# Fitting a minibinder to a rhodanese domain

How do you cover a protein surface on which greasy side chains sit among charged groups and exposed backbone? Burying hydrocarbon pays, but every polar group stripped of its water needs a new partner. That is our problem with this rhodanese domain-containing protein from Lachnoclostridium sp. An14.

Here is the target: MITGDLLDRWLDQGVPLLLADLRSREEYESGHLRGAVNVPFEELFGAAGEWRDGAELSDGLRELSGALRSLPPGAPLVFYCGRGAKSMRACGRLCRLGWPVADLAGGLLYYRGKYL

And here is the starting binder, 88 residues long: MEREEFRKLYESNEYIFINFLITLLLYLVIEAGMSPKSAVRKVSKLIKEGGVDEEEFLKRAEEKAEEHKENKSFDKDEFIEALRKRFQ

Predicted complex (target, then binder):
Amino acid sequence: MITGDLLDRWLDQGVPLLLADLRSREEYESGHLRGAVNVPFEELFGAAGEWRDGAELSDGLRELSGALRSLPPGAPLVFYCGRGAKSMRACGRLCRLGWPVADLAGGLLYYRGKYL
Amino acid sequence: MEREEFRKLYESNEYIFINFLITLLLYLVIEAGMSPKSAVRKVSKLIKEGGVDEEEFLKRAEEKAEEHKENKSFDKDEFIEALRKRFQ
């Protein structure tokens, strides 16, 4: 979990990092953190049917994959949503599978920094 | 913030991407209920596009799969064999 103040410090310093917006496509298009990629929570952790055999990987997962390929070692991976609940669950799930990522505390609703 | 063991996984871009791919595979098998063969097939385009070091990928995959050995629904050997066949 990170604060908006820490995130702004990383962005001010030009720290290479990944921001993943877990909100719907519509919410993302209405305004999002600068540089964030959209990976709707349901595309990442959707119902079992969304991952059925033969289905293509979602656009969000492909965009996430592409962004991850360009990151330098040690780059922070930050997930966020509207109020923080989805991103906290996503981070917990990924951590249990062996990939710890950070979430933005309070989500976009409580973000008061300069990159919105 | 990140734990020390996961900081080692972020020492290179290759480790970041490898960890993403392994985590996606584990999600598909463990939580989404796909067979290891099907999961590897679905992710295979991303694996190819990444140009990953196959030996390092398998090493990391075995380490991550070992963390799930207590899950009786997860067959680590089947999972690793599916990956090994993909790299032939």

All structures and effects on binding are a model's predictions, plausible guesses rather than measurements. Each trial mutates the best design so far, which we call the reference. The first reference is the starting binder, which the model cannot dock with confidence.

## 1. E2R/E31A

In our computational screen, E2R/E31A is predicted to weaken binding. The mutations remove acidic side chains from a binder loop and from helix 1. Neither design has a reliable pose, so contacts cannot tell us why.

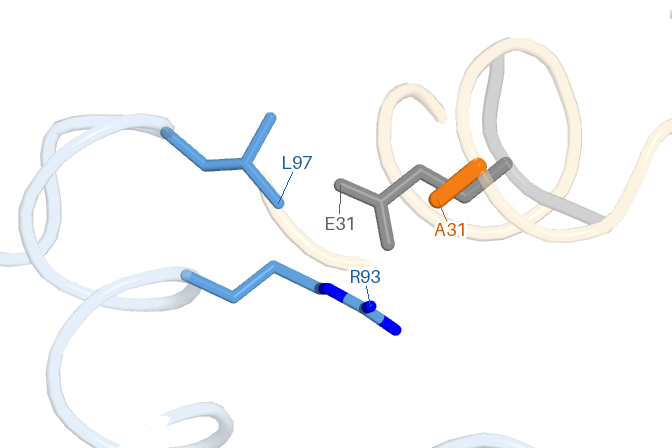
E31A near target Arg93 and Leu97, with the old side chain gray, the new one orange and the target's residues blue. In every panel, a dashed line is a polar contact in that particular model; the text goes by what most predictions agree on, which may be fewer bonds.

## 2. Y27L/E67K

With Y27L/E67K, predicted binding goes sharply up, and we have a new reference. The binder now docks, with its Leu27 in helix 1 against target Phe45 and Leu97. Binder Lys67, in helix 3, makes no lasting contact. A compact, nonpolar leucine plausibly suits this greasy patch better than tyrosine, though both mutations arrive together.

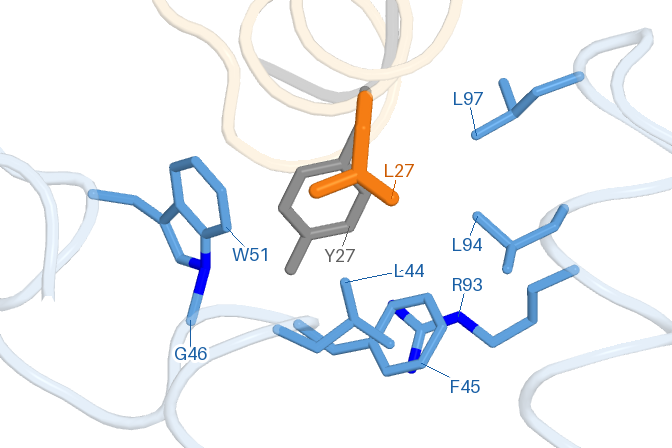
Y27L among target residues including Phe45, Trp51 and Leu97.

## 3. N13F/E14K

N13F/E14K is computed to be unfavorable for binding. Binder Asn13, in helix 1, hydrogen-bonds to the backbone of target Gly74 and Ala75. Phenylalanine instead lies along target Ser70 to Pro73, while binder Lys14 loses the glutamate's faint contact. The new packing may not repay the lost hydrogen bonds.

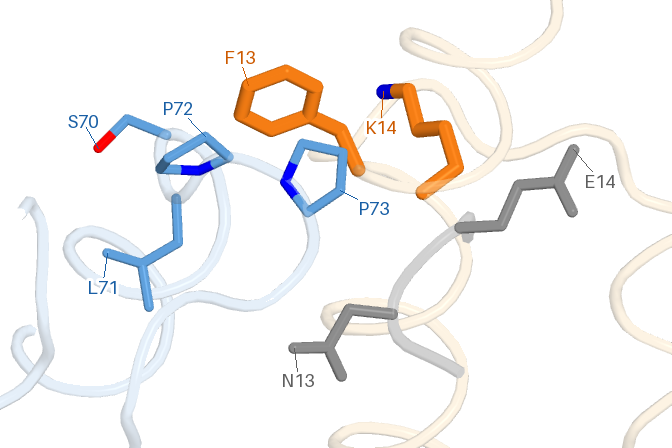
N13F/E14K beside target Ser70 to Pro73, with the old binder laid onto the new pose.

## 4. E14D/K64M

Our screen predicts that E14D/K64M strengthens binding, so both are carried forward. Binder Asp14 only grazes the target, as the glutamate did. In helix 3, Met64 trades lysine's hydrogen bond to target Gly98 for packing against it. Binder Leu26 and His68 also reach target Leu97, so the gain may come from a closer fit along this edge.

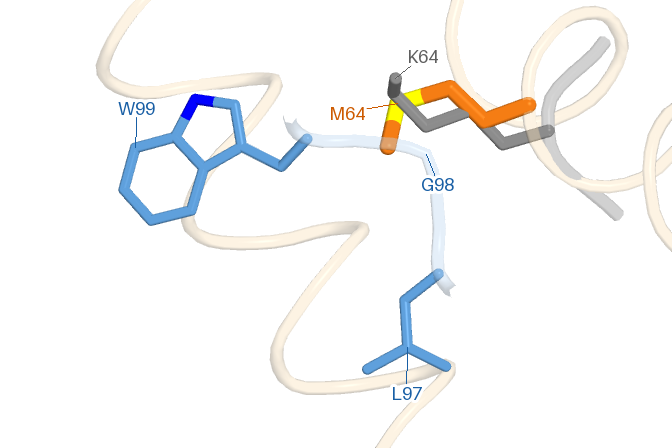
K64M beside target Leu97, Gly98 and Trp99.

## 5. I16Q/N19M/A32K

I16Q/N19M/A32K takes predicted binding up and becomes the reference. All three sit in helix 1. Binder Gln16 gives up isoleucine's nonpolar contacts, rests on target Leu71 and hydrogen-bonds to target Trp99, whose ring binder Met19 covers as asparagine did. Where alanine only brushed target Trp51, binder Lys32 bonds to the backbone of target Phe45 and Gly46. These polar anchors probably help, although binder Asn13 loses its hold on target Gly74.

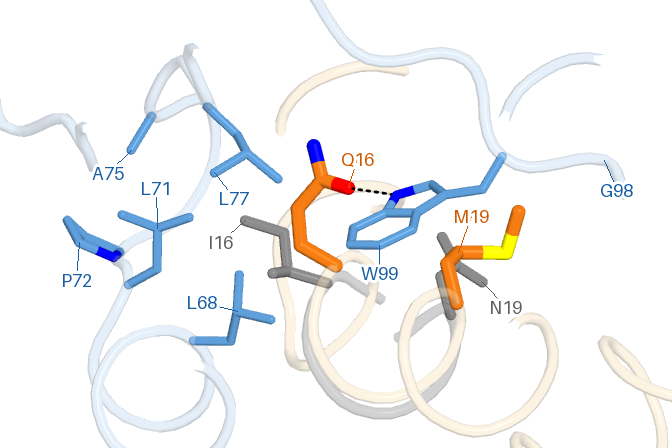
I16Q/N19M with target residues including Leu68, Leu71 and Trp99.

## 6. T23V/E31D

T23V/E31D is predicted to be unfavorable for binding. In helix 1, binder Thr23 touches both Leu97 and Trp99 of the target, whereas valine keeps only Trp99. Binder Asp31 preserves glutamate's salt bridge to target Arg93. Both replacements can be awkward in a helix, which may add to the cost.

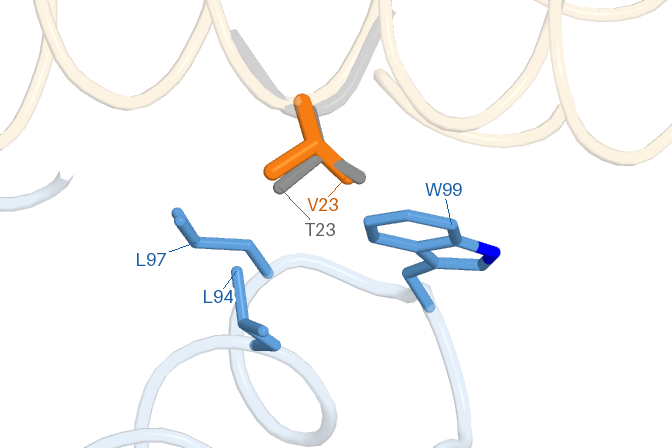
T23V near target Leu94, Leu97 and Trp99.

## 7. F17M/L26I

The model predicts that F17M/L26I weakens binding. Binder Met17, in helix 1, meets the same target residues as phenylalanine: Ser65, Leu68 and Arg69. Binder Ile26, however, withdraws from target Leu97, perhaps because its branch lies closer to the backbone than leucine's.

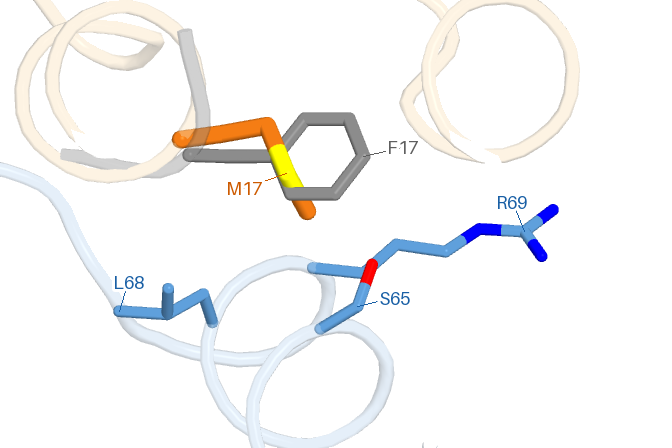
F17M against target Ser65, Leu68 and Arg69.

## 8. F20G/G51K

With F20G/G51K, predicted binding goes down. Binder Phe20 reaches from helix 1 to target Leu61, Leu64, Ser65, Leu68 and Trp99, and glycine leaves that space nearly empty. Binder loop position 51 has no stable contact before or after, so the missing ring is the likelier cause.

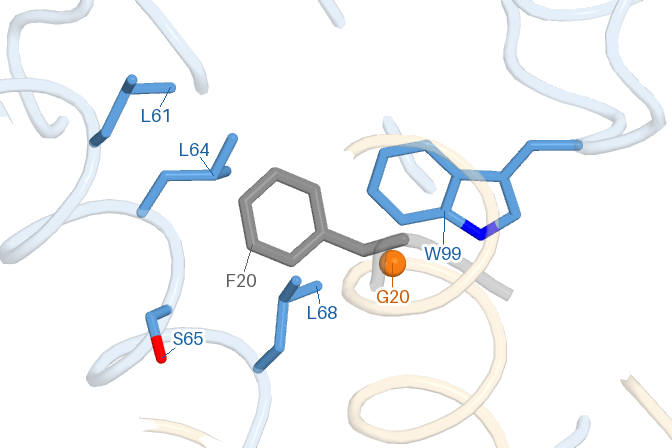
F20G facing target Leu61, Leu64, Ser65, Leu68 and Trp99.

## 9. L27M/M64T/H68R

L27M/M64T/H68R is strongly unfavorable for predicted binding. Binder Met27 keeps target Phe45 but exchanges Leu97 for Leu44, and the shorter binder Thr64 leaves target Gly98. In helix 3, Arg68 retains histidine's contacts and adds a bond to the backbone of target Arg96. Looser packing around target Leu97 and Gly98 may outweigh that addition.

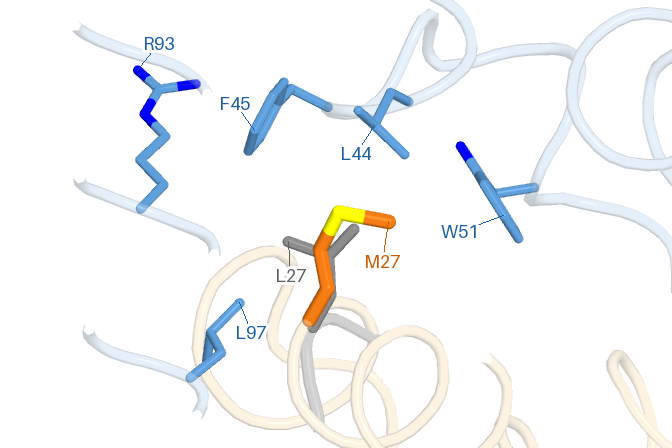
L27M with target residues including Leu44, Phe45 and Leu97.

## 10. Q16L/K42F

In our screen, Q16L/K42F is predicted to weaken binding greatly. Binder Leu16 rests on target Pro73 and Leu77 but cannot hydrogen-bond to Trp99. In helix 2, Phe42 packs more widely than lysine, reaching target Leu57 and Leu61, yet forfeits the bonds to the backbone of target Arg52 and Ala55. Extra grease seems a poor substitute for those polar partners.

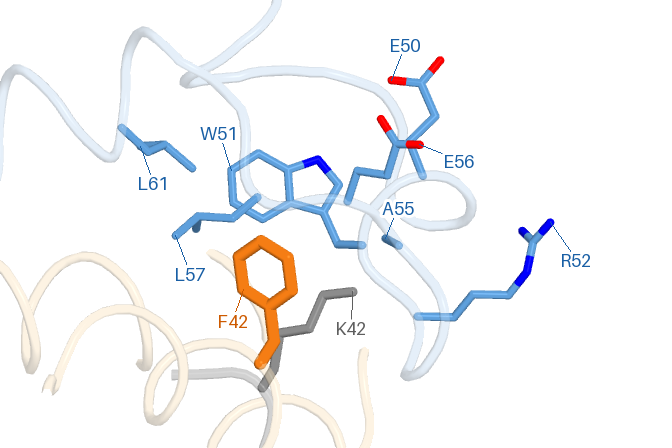
K42F near target Trp51, Arg52, Ala55, Leu57 and Leu61.

## 11. N13G/Q16F/M19S

N13G/Q16F/M19S sends predicted binding far down. Binder Phe16 spreads over target Leu68, Leu71, Pro73 and Leu77, but again the hydrogen bond to target Trp99 is gone, and binder Ser19 hardly reaches that ring. Binder position 13 stays marginal, though glycine may loosen the helix. Neglecting the tryptophan is a plausible cost.

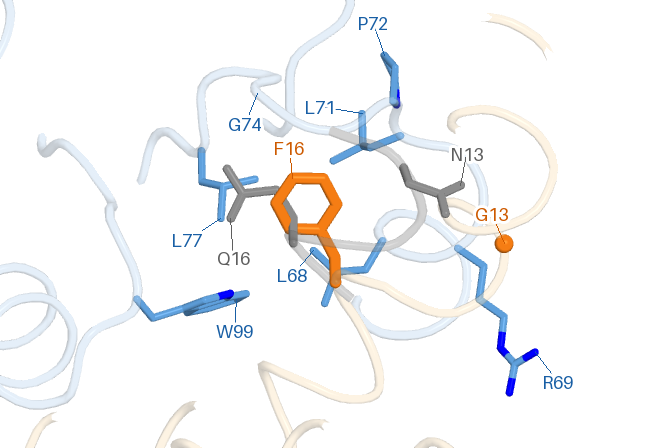
Q16F/N13G with target residues including Leu68, Leu71, Leu77 and Trp99.

## 12. D14E/L27Y/M64R

D14E/L27Y/M64R is computed to be very unfavorable for binding. Binder Glu14 loses a glancing contact, while Arg64 stays on target Gly98 and bonds to the backbone of target Leu97. Binder Tyr27 touches target Phe45 and Leu97 just as leucine does, but binder Lys32 loses its bond to Phe45. The larger ring may crowd the site, although the contacts do not settle this.

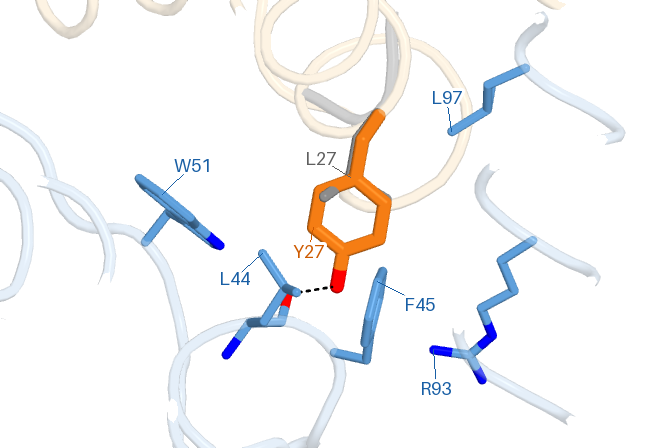
L27Y among target residues including Phe45, Trp51 and Leu97.

## 13. F17L/F20G/T23Y

The model predicts that F17L/F20G/T23Y weakens binding severely. Binder Leu17 keeps only target Arg69, and Gly20 again removes the central ring. Binder Tyr23 leaves target Leu97 for Gly98, Trp99 and Pro100, while binder Gln16 and Met19 lose Trp99. An aromatic ring one turn away apparently cannot replace Phe20.

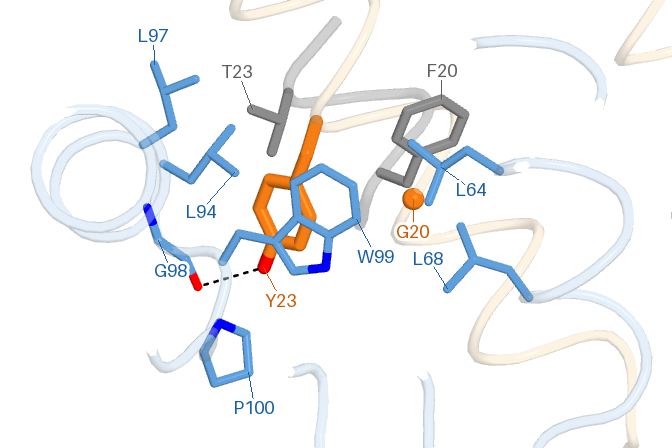
T23Y/F20G with target residues including Leu64, Leu68, Gly98 and Trp99.

## 14. Q16K/L28R

With Q16K/L28R, predicted binding falls steeply. Binder Lys16 bonds to the backbone of target Ala75 instead of Trp99; unlike glutamine, it cannot accept a hydrogen bond from the indole NH. Binder Arg28, in helix 1, still lies on target Trp51, but brings charge where leucine was nonpolar. Either change could hurt.

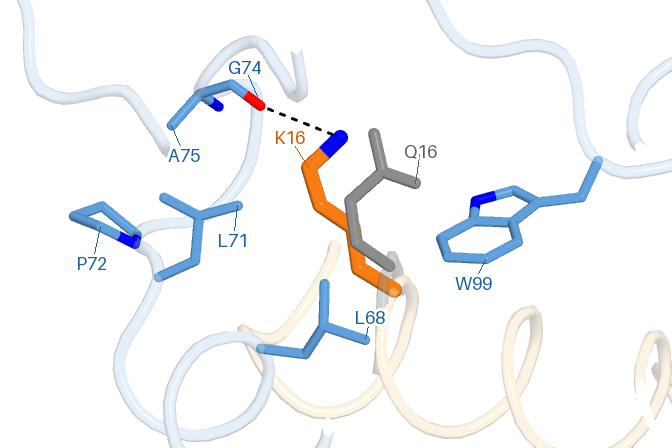
Q16K near target Leu71, Ala75 and Trp99.

## 15. F17L/G51N/E70D

F17L/G51N/E70D is favorable for predicted binding and becomes the reference. With binder Phe20 present, Leu17 keeps all of the old ring's partners: target Ser65, Leu68 and Arg69. In the binder's loops, Asn51 just brushes target Arg69 and position 70 remains uninvolved. Binder Gln16 leaves target Leu71 and bonds to the backbone of Pro73, while binder Leu46 meets target Arg62, suggesting a modest reseating.

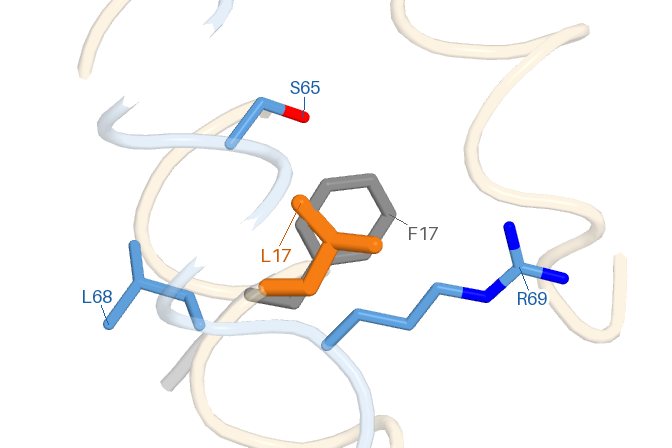
F17L against target Ser65, Leu68 and Arg69.

## 16. S12V/N13D/Q16E

Our screen predicts that S12V/N13D/Q16E leaves binding about unchanged, so the reference stays. Binder Val12 eases away from target Pro73, and Asp13 moves there from target Ser70. Binder Glu16 loses the bond to Pro73 but keeps the one to target Trp99. An oxygen able to accept that bond may be what this position needs.

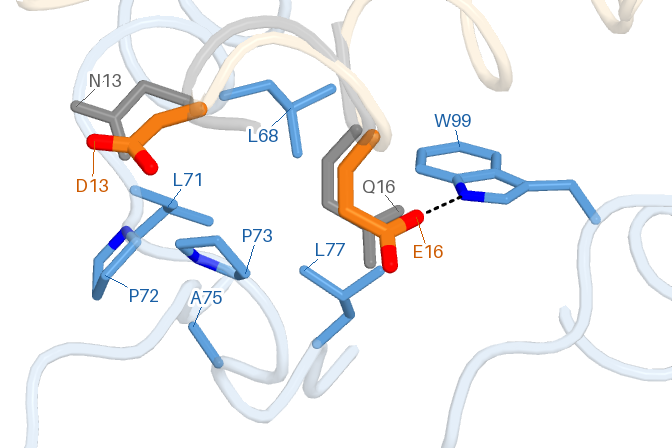
Q16E/N13D with target residues including Pro73, Leu77 and Trp99.

## 17. K45S/K67Y/H68R

K45S/K67Y/H68R takes predicted binding down. Binder Ser45, in helix 2, gains a hydrogen bond to target Arg62, while Tyr67 loses lysine's faint touch on target Gly98. Binder Arg68 again adds a bond to target Arg96, perhaps at the price of bringing like charges together. Binder Gln16 loses its bond to target Pro73, but the contacts offer no clear explanation.

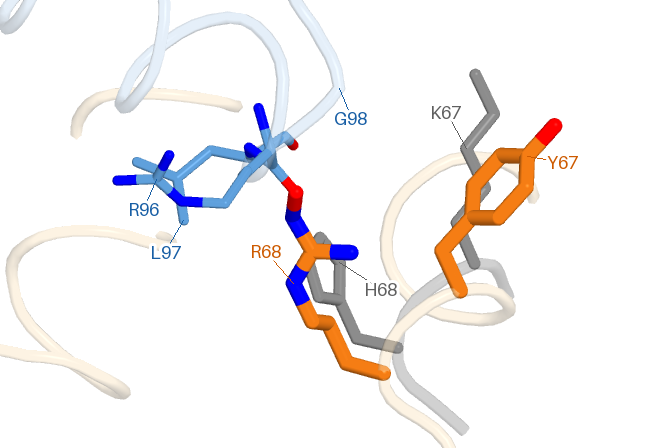
H68R/K67Y beside target Arg96, Leu97 and Gly98.

## 18. N13Y/Y15M/R41F

N13Y/Y15M/R41F is predicted to be unfavorable for binding. Binder Tyr13 trades the backbone hydrogen bond with target Ser70 for contact with Pro72, and binder Met15 leaves target Pro73. In helix 2, Phe41 abandons arginine's salt bridge to target Asp53. Together, these losses at the rim probably explain the decline.

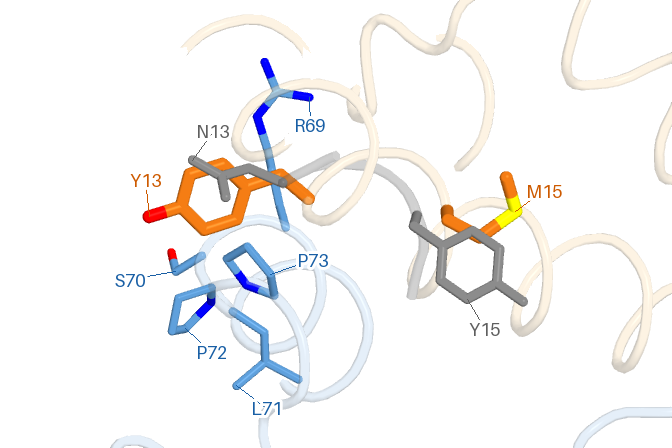
N13Y/Y15M near target Arg69 to Pro73.

## What this target wants

The best design comes from trial 15 and carries E14D/I16Q/F17L/N19M/Y27L/A32K/G51N/K64M/E67K/E70D. It docks confidently and is predicted to bind far better than the start.

Its sequence is: MEREEFRKLYESNDYQLIMFLITLLLLLVIEKGMSPKSAVRKVSKLIKEGNVDEEEFLKRAEEMAEKHKDNKSFDKDEFIEALRKRFQ

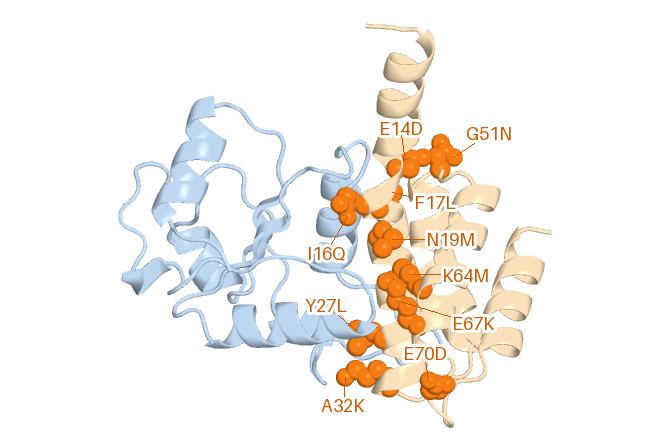
The final complex, with the target pale blue, the binder pale orange and side chains that differ from the start as orange spheres.

Since mutations came in groups, assigning credit is an inference. Still, the predictions favor a largely nonpolar face on binder helix 1: Phe20 among target Leu64, Leu68 and Trp99, Leu27 on target Phe45 and Leu97, Leu17 on target Leu68, and Leu24 and Leu28 on target Trp51. Binder Met19 and Thr23 cover target Trp99, and Met64 rests on target Gly98.

Around that face, they favor matched polar groups. Binder position 16 suits glutamine or glutamate, bonded to target Trp99. Binder Lys32, Lys42 and His68 bond to target backbone, while binder Glu31, Arg41 and Glu49 pair with target Arg93, Asp53 and Arg62, respectively.

The predictions argue against emptying binder position 20, putting tyrosine or methionine at 27, placing aromatics at 13 or arginine at 68, and trading the hydrogen bonds at 16 and 42 for more hydrophobic surface.